# Side-chain swaps in an antibody Fv directed at an Immunity protein 35 domain

Target, an Immunity protein 35 domain-containing protein from Actinomycetes: MTQDELELDMRRLNLPTFAYSLGSDRDEAYCLTHEADGWHVYYSERGNRNSEEVFSTEAAACARLRERVLSDGAVRQWMSGHGNP

Starting antibody Fv: VH: QVQLQQWGAGLLKPSETLSLTCGVYGEFVFIRSWSWVRQPPGKRLEWIGEITRSGDKYYHPSLKSRVTISLDMSKNQFSLNLTSVTAADTAVYFCARLNSELNRPLDPWGQGTLVTVSS VL: DIQMTQSPSFVSASVGDRVTITCRASQGISNNLAWYQQKPGKAPKLVIYAASNLHSGVPSRFSGSGSGTEFTLTISSLQPEDFATYYCQHSSGDISFGQGTKLEIK

A model of the two together, with the target as the first chain:
Amino acid sequence: MTQDELELDMRRLNLPTFAYSLGSDRDEAYCLTHEADGWHVYYSERGNRNSEEVFSTEAAACARLRERVLSDGAVRQWMSGHGNP
Amino acid sequence: QVQLQQWGAGLLKPSETLSLTCGVYGEFVFIRSWSWVRQPPGKRLEWIGEITRSGDKYYHPSLKSRVTISLDMSKNQFSLNLTSVTAADTAVYFCARLNSELNRPLDPWGQGTLVTVSS
Amino acid sequence: DIQMTQSPSFVSASVGDRVTITCRASQGISNNLAWYQQKPGKAPKLVIYAASNLHSGVPSRFSGSGSGTEFTLTISSLQPEDFATYYCQHSSGDISFGQGTKLEIK
Repeated sequence: MTQDELELDMRRLNLPTFAYSLGSDRDEAYCLTHEADGWHVYYSERGNRNSEEVFSTEAAACARLRERVLSDGAVRQWMSGHGNP
Repeated sequence: QVQLQQWGAGLLKPSETLSLTCGVYGEFVFIRSWSWVRQPPGKRLEWIGEITRSGDKYYHPSLKSRVTISLDMSKNQFSLNLTSVTAADTAVYFCARLNSELNRPLDPWGQGTLVTVSS
Repeated sequence: DIQMTQSPSFVSASVGDRVTITCRASQGISNNLAWYQQKPGKAPKLVIYAASNLHSGVPSRFSGSGSGTEFTLTISSLQPEDFATYYCQHSSGDISFGQGTKLEIK
């Protein structure tokens, strides 16, 4: 799974965009970035990278990002129907 | 369009607890971060603290021992408690959304509540 | 602790003037800076976010620039409704505000 394929998959699942950022850092989101030492997956908050994991492959990083977004408490609550007025 | 409305008692005696509530309309409180800011008469804006989407709380060091910010998901509200008030706590108090998508500006703001602590 | 210092503290200007307000951070904050306009008795209103981005509904005569430690807010042609107090705010970690710049009509 590539980053582009992951983005399409997350949109098909109707996952809330507040929760993730692919390709760049964004406050209060799970982020996927490609850097010199590999593929980074982390939660961004107040300028910090929380629970950062580094992968040697894009596929492993994308799978991990998807897993973390789906497990997020706010995402789960939003998906249960509480994310709409 | 997100709107914030705030309420609470505006006149306190020294040593009482300031308690303000901010109602959030048009957005769920649990998907954003929220902040309180105050402004003493004729003076600058002073950040009080925030509660983040992850549930962490951050307070200005000078207020940390007296301040609590809380979330109420069932009422879609967040609140401010400031204990042991003195005349120095007299200010207009604002609630605001901390907009992570725009790199953490405060937008929108509540209408403000003047809190006066008698001398 | 990041301290924000605005200058000048007061500006007296006429309608049509170009006004520039500066904000200096005590250490680098990248582009993590916002500008607010506040009129008496009202909540502040967001003008500029991320140092240079114009907030929705704000007139194009407002602009922001800078990065790192030095930032400016510019009003290219002052209008009567622009008379207010302006604040900068950093957003890197804990939030703090500059002391404000009061813009008065001459």

Binder residues are labelled HC (heavy chain) or LC (light chain) and numbered sequentially along each chain, not by an antibody scheme. Unlabelled residues belong to the target. All structures and effects are model-based predictions, untested by experiment.

The site combined a charged stretch (Arg26, Asp27, Glu28), a strand and loop running from Tyr43 to Gly47, and a helical surface bearing Phe18, Ala74, Gln77 and Trp78. The starting Fv met it mainly through its HC loops. Each trial was built on, and compared with, the best design so far, called the baseline.

## 1. HC Thr52His + LC Gly93Glu

Predicted binding strength for the HC Thr52His + LC Gly93Glu variant was far below the baseline, and the swaps were dropped. HC Thr52, in CDR-H2, had hydrogen-bonded to target Glu45, while LC Gly93, in CDR-L3, had grazed Arg46. The variant could not be placed reliably, so crowding by either larger side chain was only a possibility.

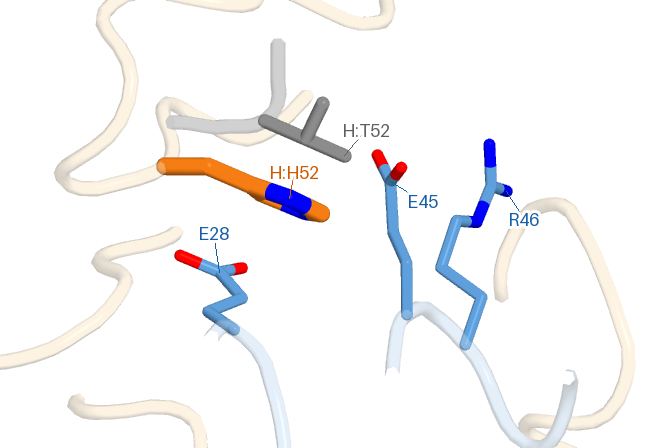
HC Thr52His, with the old side chain in gray, the new one in orange, and target Glu28, Glu45 and Arg46 in blue. Each close-up shows one of several predicted models, with close polar atoms joined by dashes; the text follows the consensus of the predictions, so the two can differ.

## 2. HC Ile31Val + HC Ser100Arg

HC Ile31Val + HC Ser100Arg greatly weakened predicted binding and was discarded. HC Ile31, in CDR-H1, had rested against target Phe18, and HC Ser100, in CDR-H3, had hydrogen-bonded to Asp27 and Glu28. No dependable complex emerged. Arginine may have been too large despite its complementary charge, or valine too short to cover Phe18.

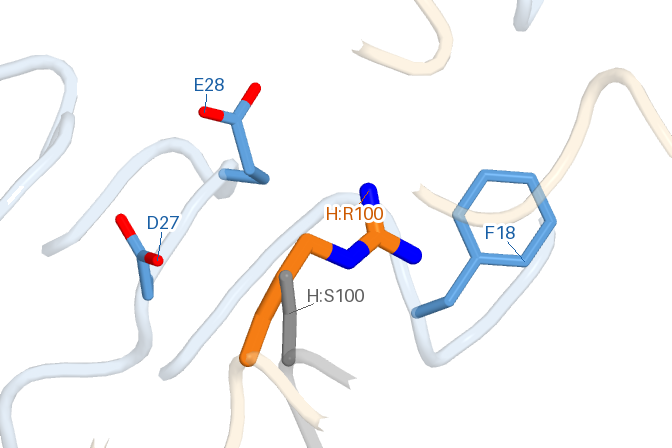
HC Ser100Arg with target Phe18, Asp27 and Glu28.

## 3. HC Ser33Ala + HC Ser100Pro

HC Ser33Ala + HC Ser100Pro yielded a binder expected to grip far less firmly, so the baseline stood. Both serines, in CDR-H1 and CDR-H3, had hydrogen-bonded to target Glu28. Removing both hydroxyls may have left that carboxylate short of partners, but the new geometry was uncertain and neither swap was isolated.

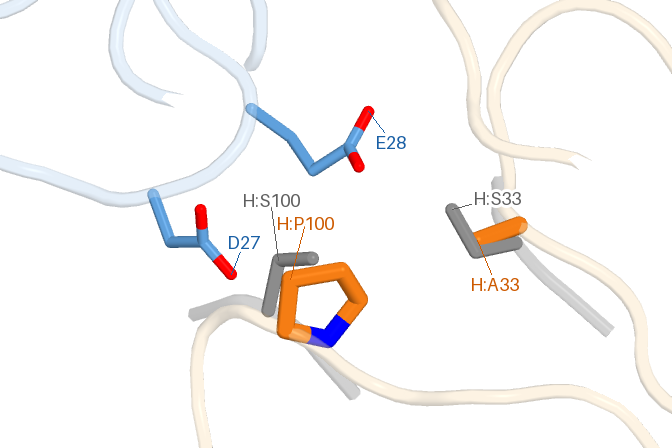
HC Ser33Ala + HC Ser100Pro with target Asp27 and Glu28.

## 4. HC Phe28Ser + LC Ser91Gly

Computed affinity for the HC Phe28Ser + LC Ser91Gly variant was much lower, and it was set aside. HC Phe28, in CDR-H1, had lain against target His82, Gly83 and Asn84, whereas LC Ser91 had no persistent contact. The variant's placement was unresolved. Lost nonpolar surface or a looser CDR-L3 could have been responsible.

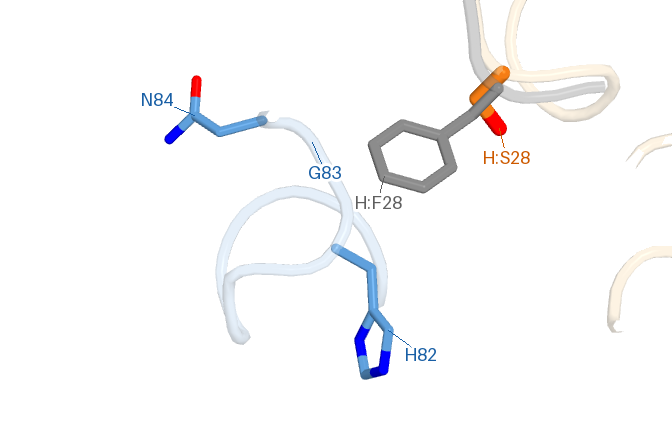
HC Phe28Ser, superimposed on the baseline's pose, with target His82, Gly83 and Asn84.

## 5. HC Phe28Ile + HC Ser100Gly

HC Phe28Ile + HC Ser100Gly left predicted binding about unchanged and was not adopted. HC Ile28 only brushed target Trp78 and His82, and HC Gly100 replaced the serine's contacts with a backbone hydrogen bond to Asp27. HC Thr52 and HC Arg53 gained contact with Glu28, but HC Ser33 lost its bond there, HC Thr52 left Glu45, and HC Arg32 approached the like-charged Arg26. Gains and losses apparently cancelled.

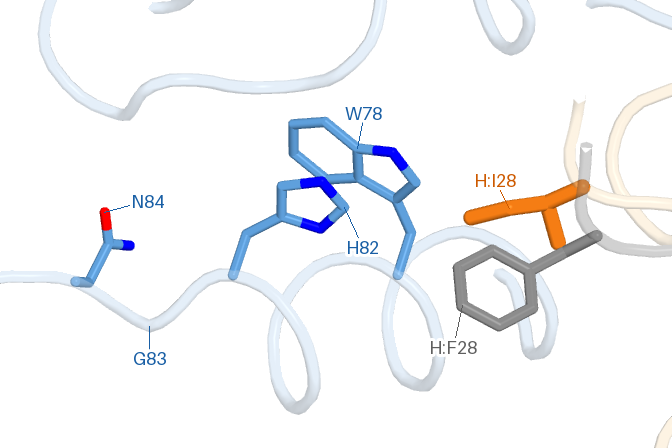
HC Phe28Ile with target Trp78, His82, Gly83 and Asn84.

## 6. HC Arg104Tyr + LC Asp94Gln

HC Arg104Tyr + LC Asp94Gln gave a binder predicted to hold far less firmly, and it was rejected. HC Arg104, in CDR-H3, had formed a salt bridge with target Asp27, and LC Asp94, in CDR-L3, another with Arg46. Neutralizing both plausibly caused the loss, although no trustworthy structure was available to confirm it.

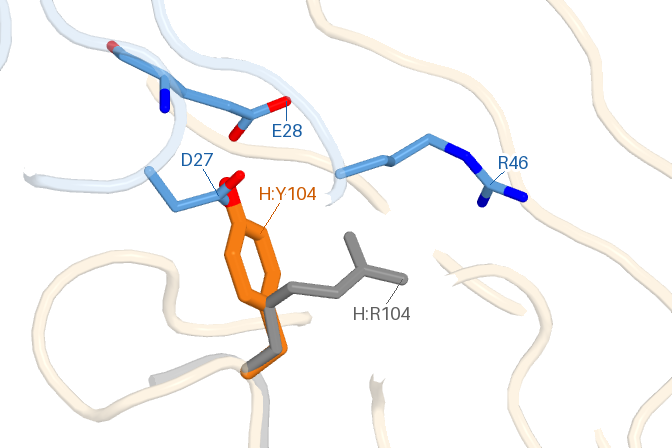
HC Arg104Tyr, superimposed on the baseline's pose, with target Asp27, Glu28 and Arg46.

## 7. HC Phe28Pro + HC Ser54Lys

Modelled binding strength for the HC Phe28Pro + HC Ser54Lys variant was higher, and it became the baseline. HC Pro28 sat against target Trp78 instead of the His82 to Asn84 stretch. In CDR-H2, HC Lys54 exchanged the serine's hydrogen bond to Glu45 for one to Tyr30, lay along Tyr43 and formed a salt bridge with Asp72. Proline rings suit aromatic faces, and lysine reaches farther than serine, so either swap could have helped.

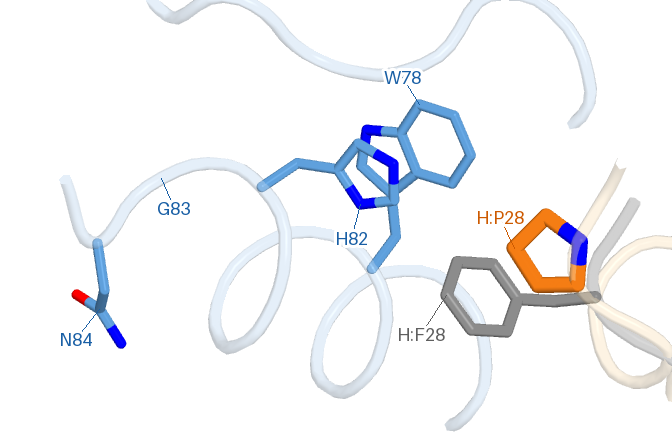
HC Phe28Pro with target Trp78, His82, Gly83 and Asn84.

## 8. LC Ser92Leu

LC Ser92Leu strengthened predicted binding and was carried forward. The CDR-L3 serine had made no lasting contact, whereas leucine settled against target Gly47. Glycine leaves its backbone accessible, and covering it with a nonpolar side chain probably supplied the gain.

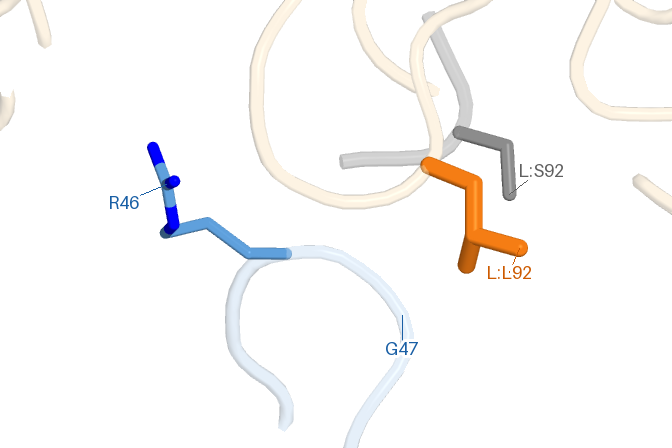
LC Ser92Leu with target Arg46 and Gly47.

## 9. HC Tyr58Lys

HC Tyr58Lys produced a binder expected to grip much less firmly and was dropped. The CDR-H2 tyrosine had leaned on target Arg46, and the variant had no well-defined binding mode. The likely cost was replacing an aromatic ring, a good partner for arginine, with a repelling positive charge.

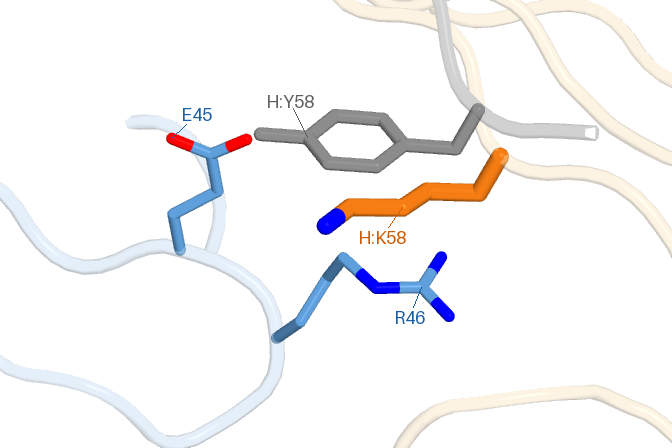
HC Tyr58Lys with target Glu45 and Arg46.

## 10. HC Glu101Tyr + HC Asn103Lys

Predicted affinity for the HC Glu101Tyr + HC Asn103Lys variant exceeded the baseline, and both CDR-H3 swaps were kept. HC Tyr101 gave up the glutamate's salt bridge with target Arg26 but stayed against that residue. HC position 103 made no stable contact before or after. Elsewhere, HC Ser33 gained a hydrogen bond to Glu28 and HC Lys54 lost its bridge to Asp72. A ring may suit Arg26 better than a carboxylate does, although the pairing left the credit unassigned.

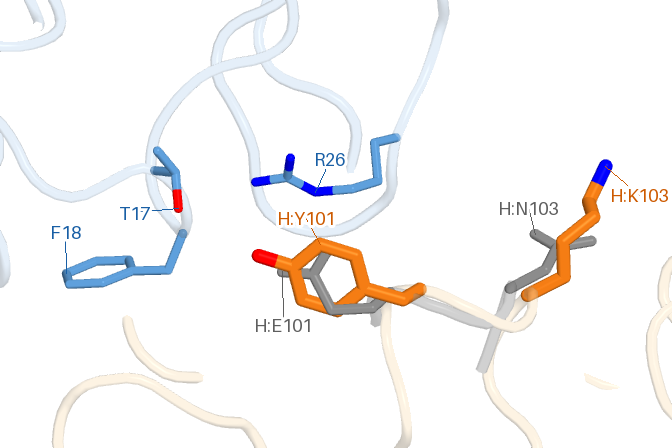
HC Glu101Tyr + HC Asn103Lys with target Thr17, Phe18 and Arg26.

## 11. HC Tyr58Val

HC Tyr58Val weakened computed binding, so tyrosine stayed. Valine still touched target Arg46 but presumably offered less than a broad aromatic face. The penalty was milder than with lysine, consistent with losing the ring without adding repulsion.

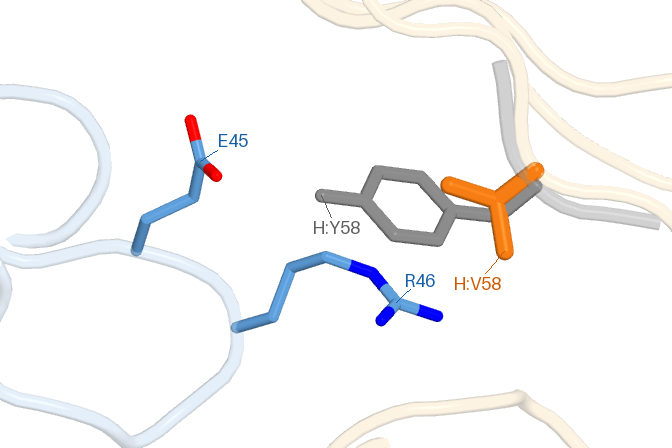
HC Tyr58Val with target Glu45 and Arg46.

## 12. HC Ser100Thr + HC Arg104Trp

HC Ser100Thr + HC Arg104Trp yielded a far looser predicted grip and was discarded. HC Ser100 had contacted target Asp27 and Glu28, and HC Arg104 had lain against Asp27 and Arg46. The variant could not be positioned with confidence. Added bulk, or lost positive charge beside the acidic pair, may have disrupted the fit.

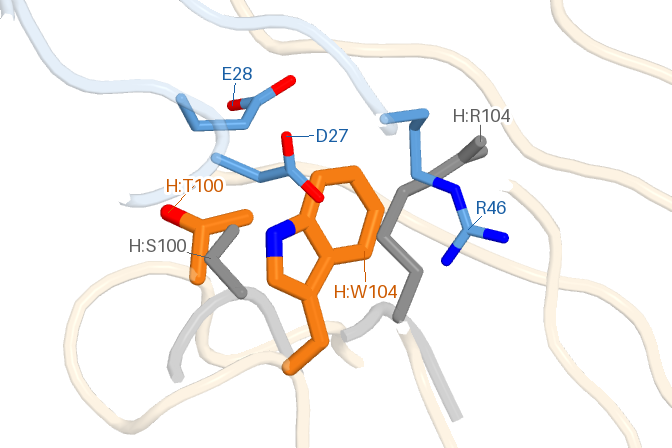
HC Ser100Thr + HC Arg104Trp with target Asp27, Glu28 and Arg46.

## 13. HC Phe30Tyr + HC Arg53Leu

Modelled binding for the HC Phe30Tyr + HC Arg53Leu variant fell far below the baseline, which was retained. In CDR-H1, HC Tyr30 kept target Gln77 and Trp78 but lost Ala74. In CDR-H2, HC Arg53 had contacted Phe18, hydrogen-bonded to Tyr43 and the Glu28 backbone, and formed a salt bridge with Asp72; leucine engaged only Glu28. Losing that network probably outweighed the bonds regained from HC Thr52 to Glu45 and HC Lys54 to Asp72, though HC Tyr30 may have shared the cost.

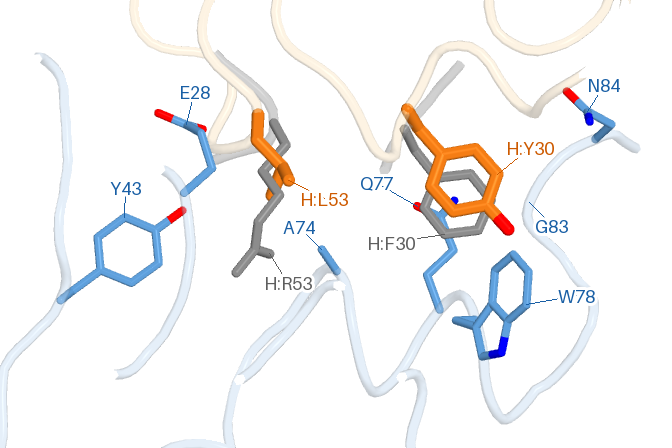
HC Phe30Tyr + HC Arg53Leu with target residues including Glu28, Tyr43, Ala74, Gln77 and Trp78.

## 14. HC Ser100Pro + LC Asn32Tyr

HC Ser100Pro + LC Asn32Tyr strengthened predicted binding and entered the baseline. Proline preserved the contacts with target Asp27 and Glu28, while LC Tyr32, in CDR-L1, reached Gly47 from a previously unengaged position. HC Ser33 added a backbone hydrogen bond to Glu28, HC Thr52 met Glu45, and HC Arg104 regained its salt bridge with Asp27. Proline was thus acceptable here, suggesting that the loss in trial 3 involved HC Ser33Ala or the earlier sequence background.

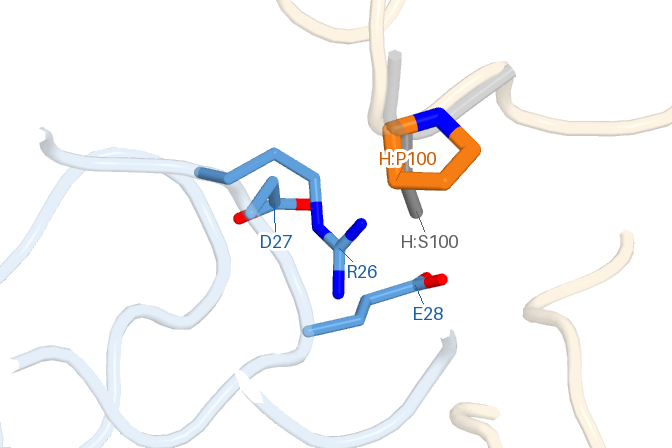
HC Ser100Pro with target Arg26, Asp27 and Glu28.

## 15. HC Tyr101Glu + LC Leu92Tyr

HC Tyr101Glu + LC Leu92Tyr gave a binder computed to hold far less firmly and was rejected. Glutamate restored the salt bridge with target Arg26, replacing a hydrogen bond that the tyrosine had by then acquired. LC Tyr92 still covered Gly47. HC Tyr58 gained a hydrogen bond to Glu45, but HC Thr52 lost contact there and HC Ser33 lost its backbone bond to Glu28. Either swap might have unsettled the interface.

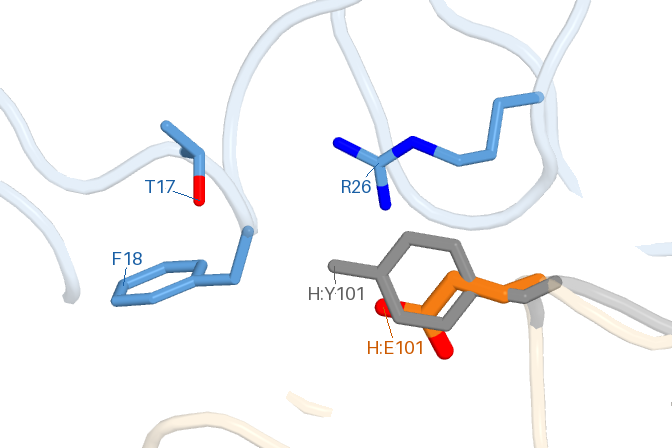
HC Tyr101Glu with target Thr17, Phe18 and Arg26.

## 16. HC Arg104Lys + LC Gly93Trp

Expected binding strength for the HC Arg104Lys + LC Gly93Trp variant was much lower, and neither swap was kept. HC Lys104 touched target Asp27 but lacked arginine's salt bridge and its contact with Arg46. LC Trp93 kept a backbone hydrogen bond to Arg46 and also pressed against it. HC Ser33, HC Arg53 and HC Pro100 each lost an interaction with Glu28, suggesting a shifted fit despite the conserved charge.

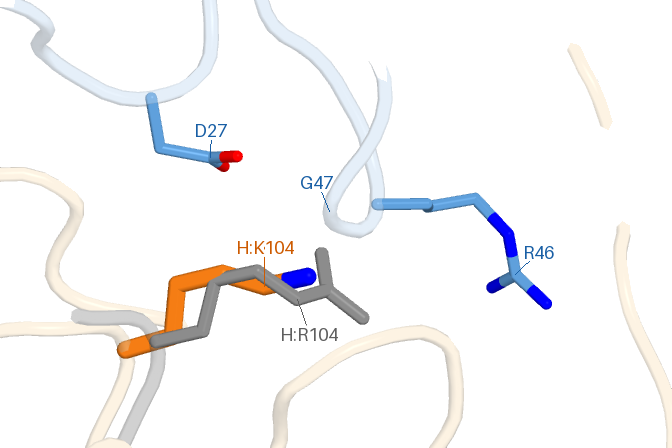
HC Arg104Lys with target Asp27, Arg46 and Gly47.

## 17. HC Tyr101Leu

HC Tyr101Leu weakened modelled binding and was dropped. Leucine remained against target Arg26 but lacked the tyrosine's hydrogen bond. This single swap suggested that the ring, its hydroxyl or both offered more than nonpolar contact alone.

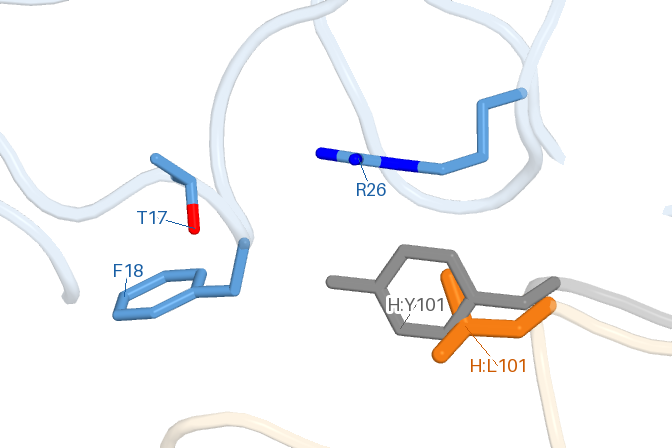
HC Tyr101Leu with target Thr17, Phe18 and Arg26.

## 18. HC Asp56Ser

HC Asp56Ser yielded a binder predicted to grip about as firmly, so the baseline stood. The CDR-H2 aspartate had sat near the like-charged target Glu45, whereas serine made no sustained contact. Any repulsion there was apparently minor.

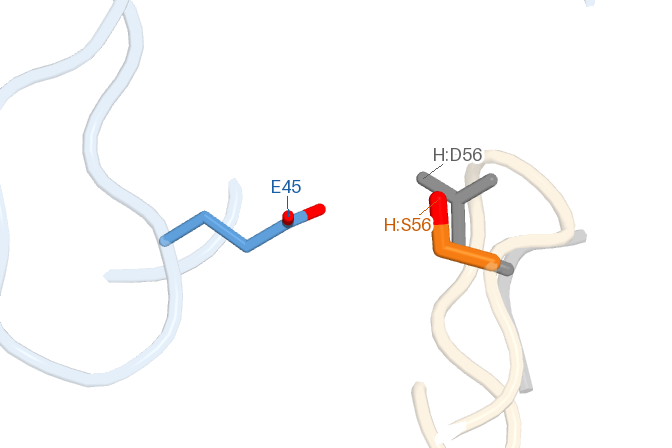
HC Asp56Ser with target Glu45.

## Final design

The best design came from trial 14: VH: QVQLQQWGAGLLKPSETLSLTCGVYGEPVFIRSWSWVRQPPGKRLEWIGEITRKGDKYYHPSLKSRVTISLDMSKNQFSLNLTSVTAADTAVYFCARLNPYLKRPLDPWGQGTLVTVSS VL: DIQMTQSPSFVSASVGDRVTITCRASQGISNYLAWYQQKPGKAPKLVIYAASNLHSGVPSRFSGSGSGTEFTLTISSLQPEDFATYYCQHSLGDISFGQGTKLEIK

It carried HC Phe28Pro + HC Ser54Lys + HC Ser100Pro + HC Glu101Tyr + HC Asn103Lys + LC Asn32Tyr + LC Ser92Leu. Its interface was modelled with confidence, and its predicted binding was far stronger than at the start.

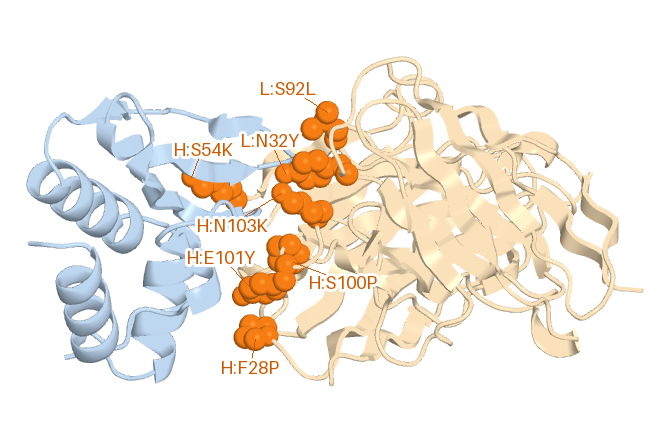
The final complex, with the target in pale blue, the binder in pale orange and the changed side chains as orange spheres.

## What the target wants from a binder

The predictions favored tyrosines against the target's arginines: HC Tyr58 at Arg46 and HC Tyr101 at Arg26. Single swaps supported both, as well as LC Leu92 over Gly47.

Paired swaps gave less direct support to HC Arg53 at Tyr43 and Asp72, HC Arg104 at Asp27, a hydroxyl at HC 33 for Glu28, and an acid at LC 94, which joined HC Glu50 at Arg46. The favored design also placed HC Lys54 at Tyr30 and Tyr43, set LC Tyr32 on Gly47, and covered Phe18 and Trp78 with nonpolar HC Pro28, HC Phe30 and HC Ile31.

The predictions argued against positive charge at HC 58 and aliphatic replacements at HC 58 or HC 101. With the caution due to paired swaps, they also favored keeping HC 52, HC 100 and LC 93 compact, and avoiding replacement of HC Arg53 or HC Arg104.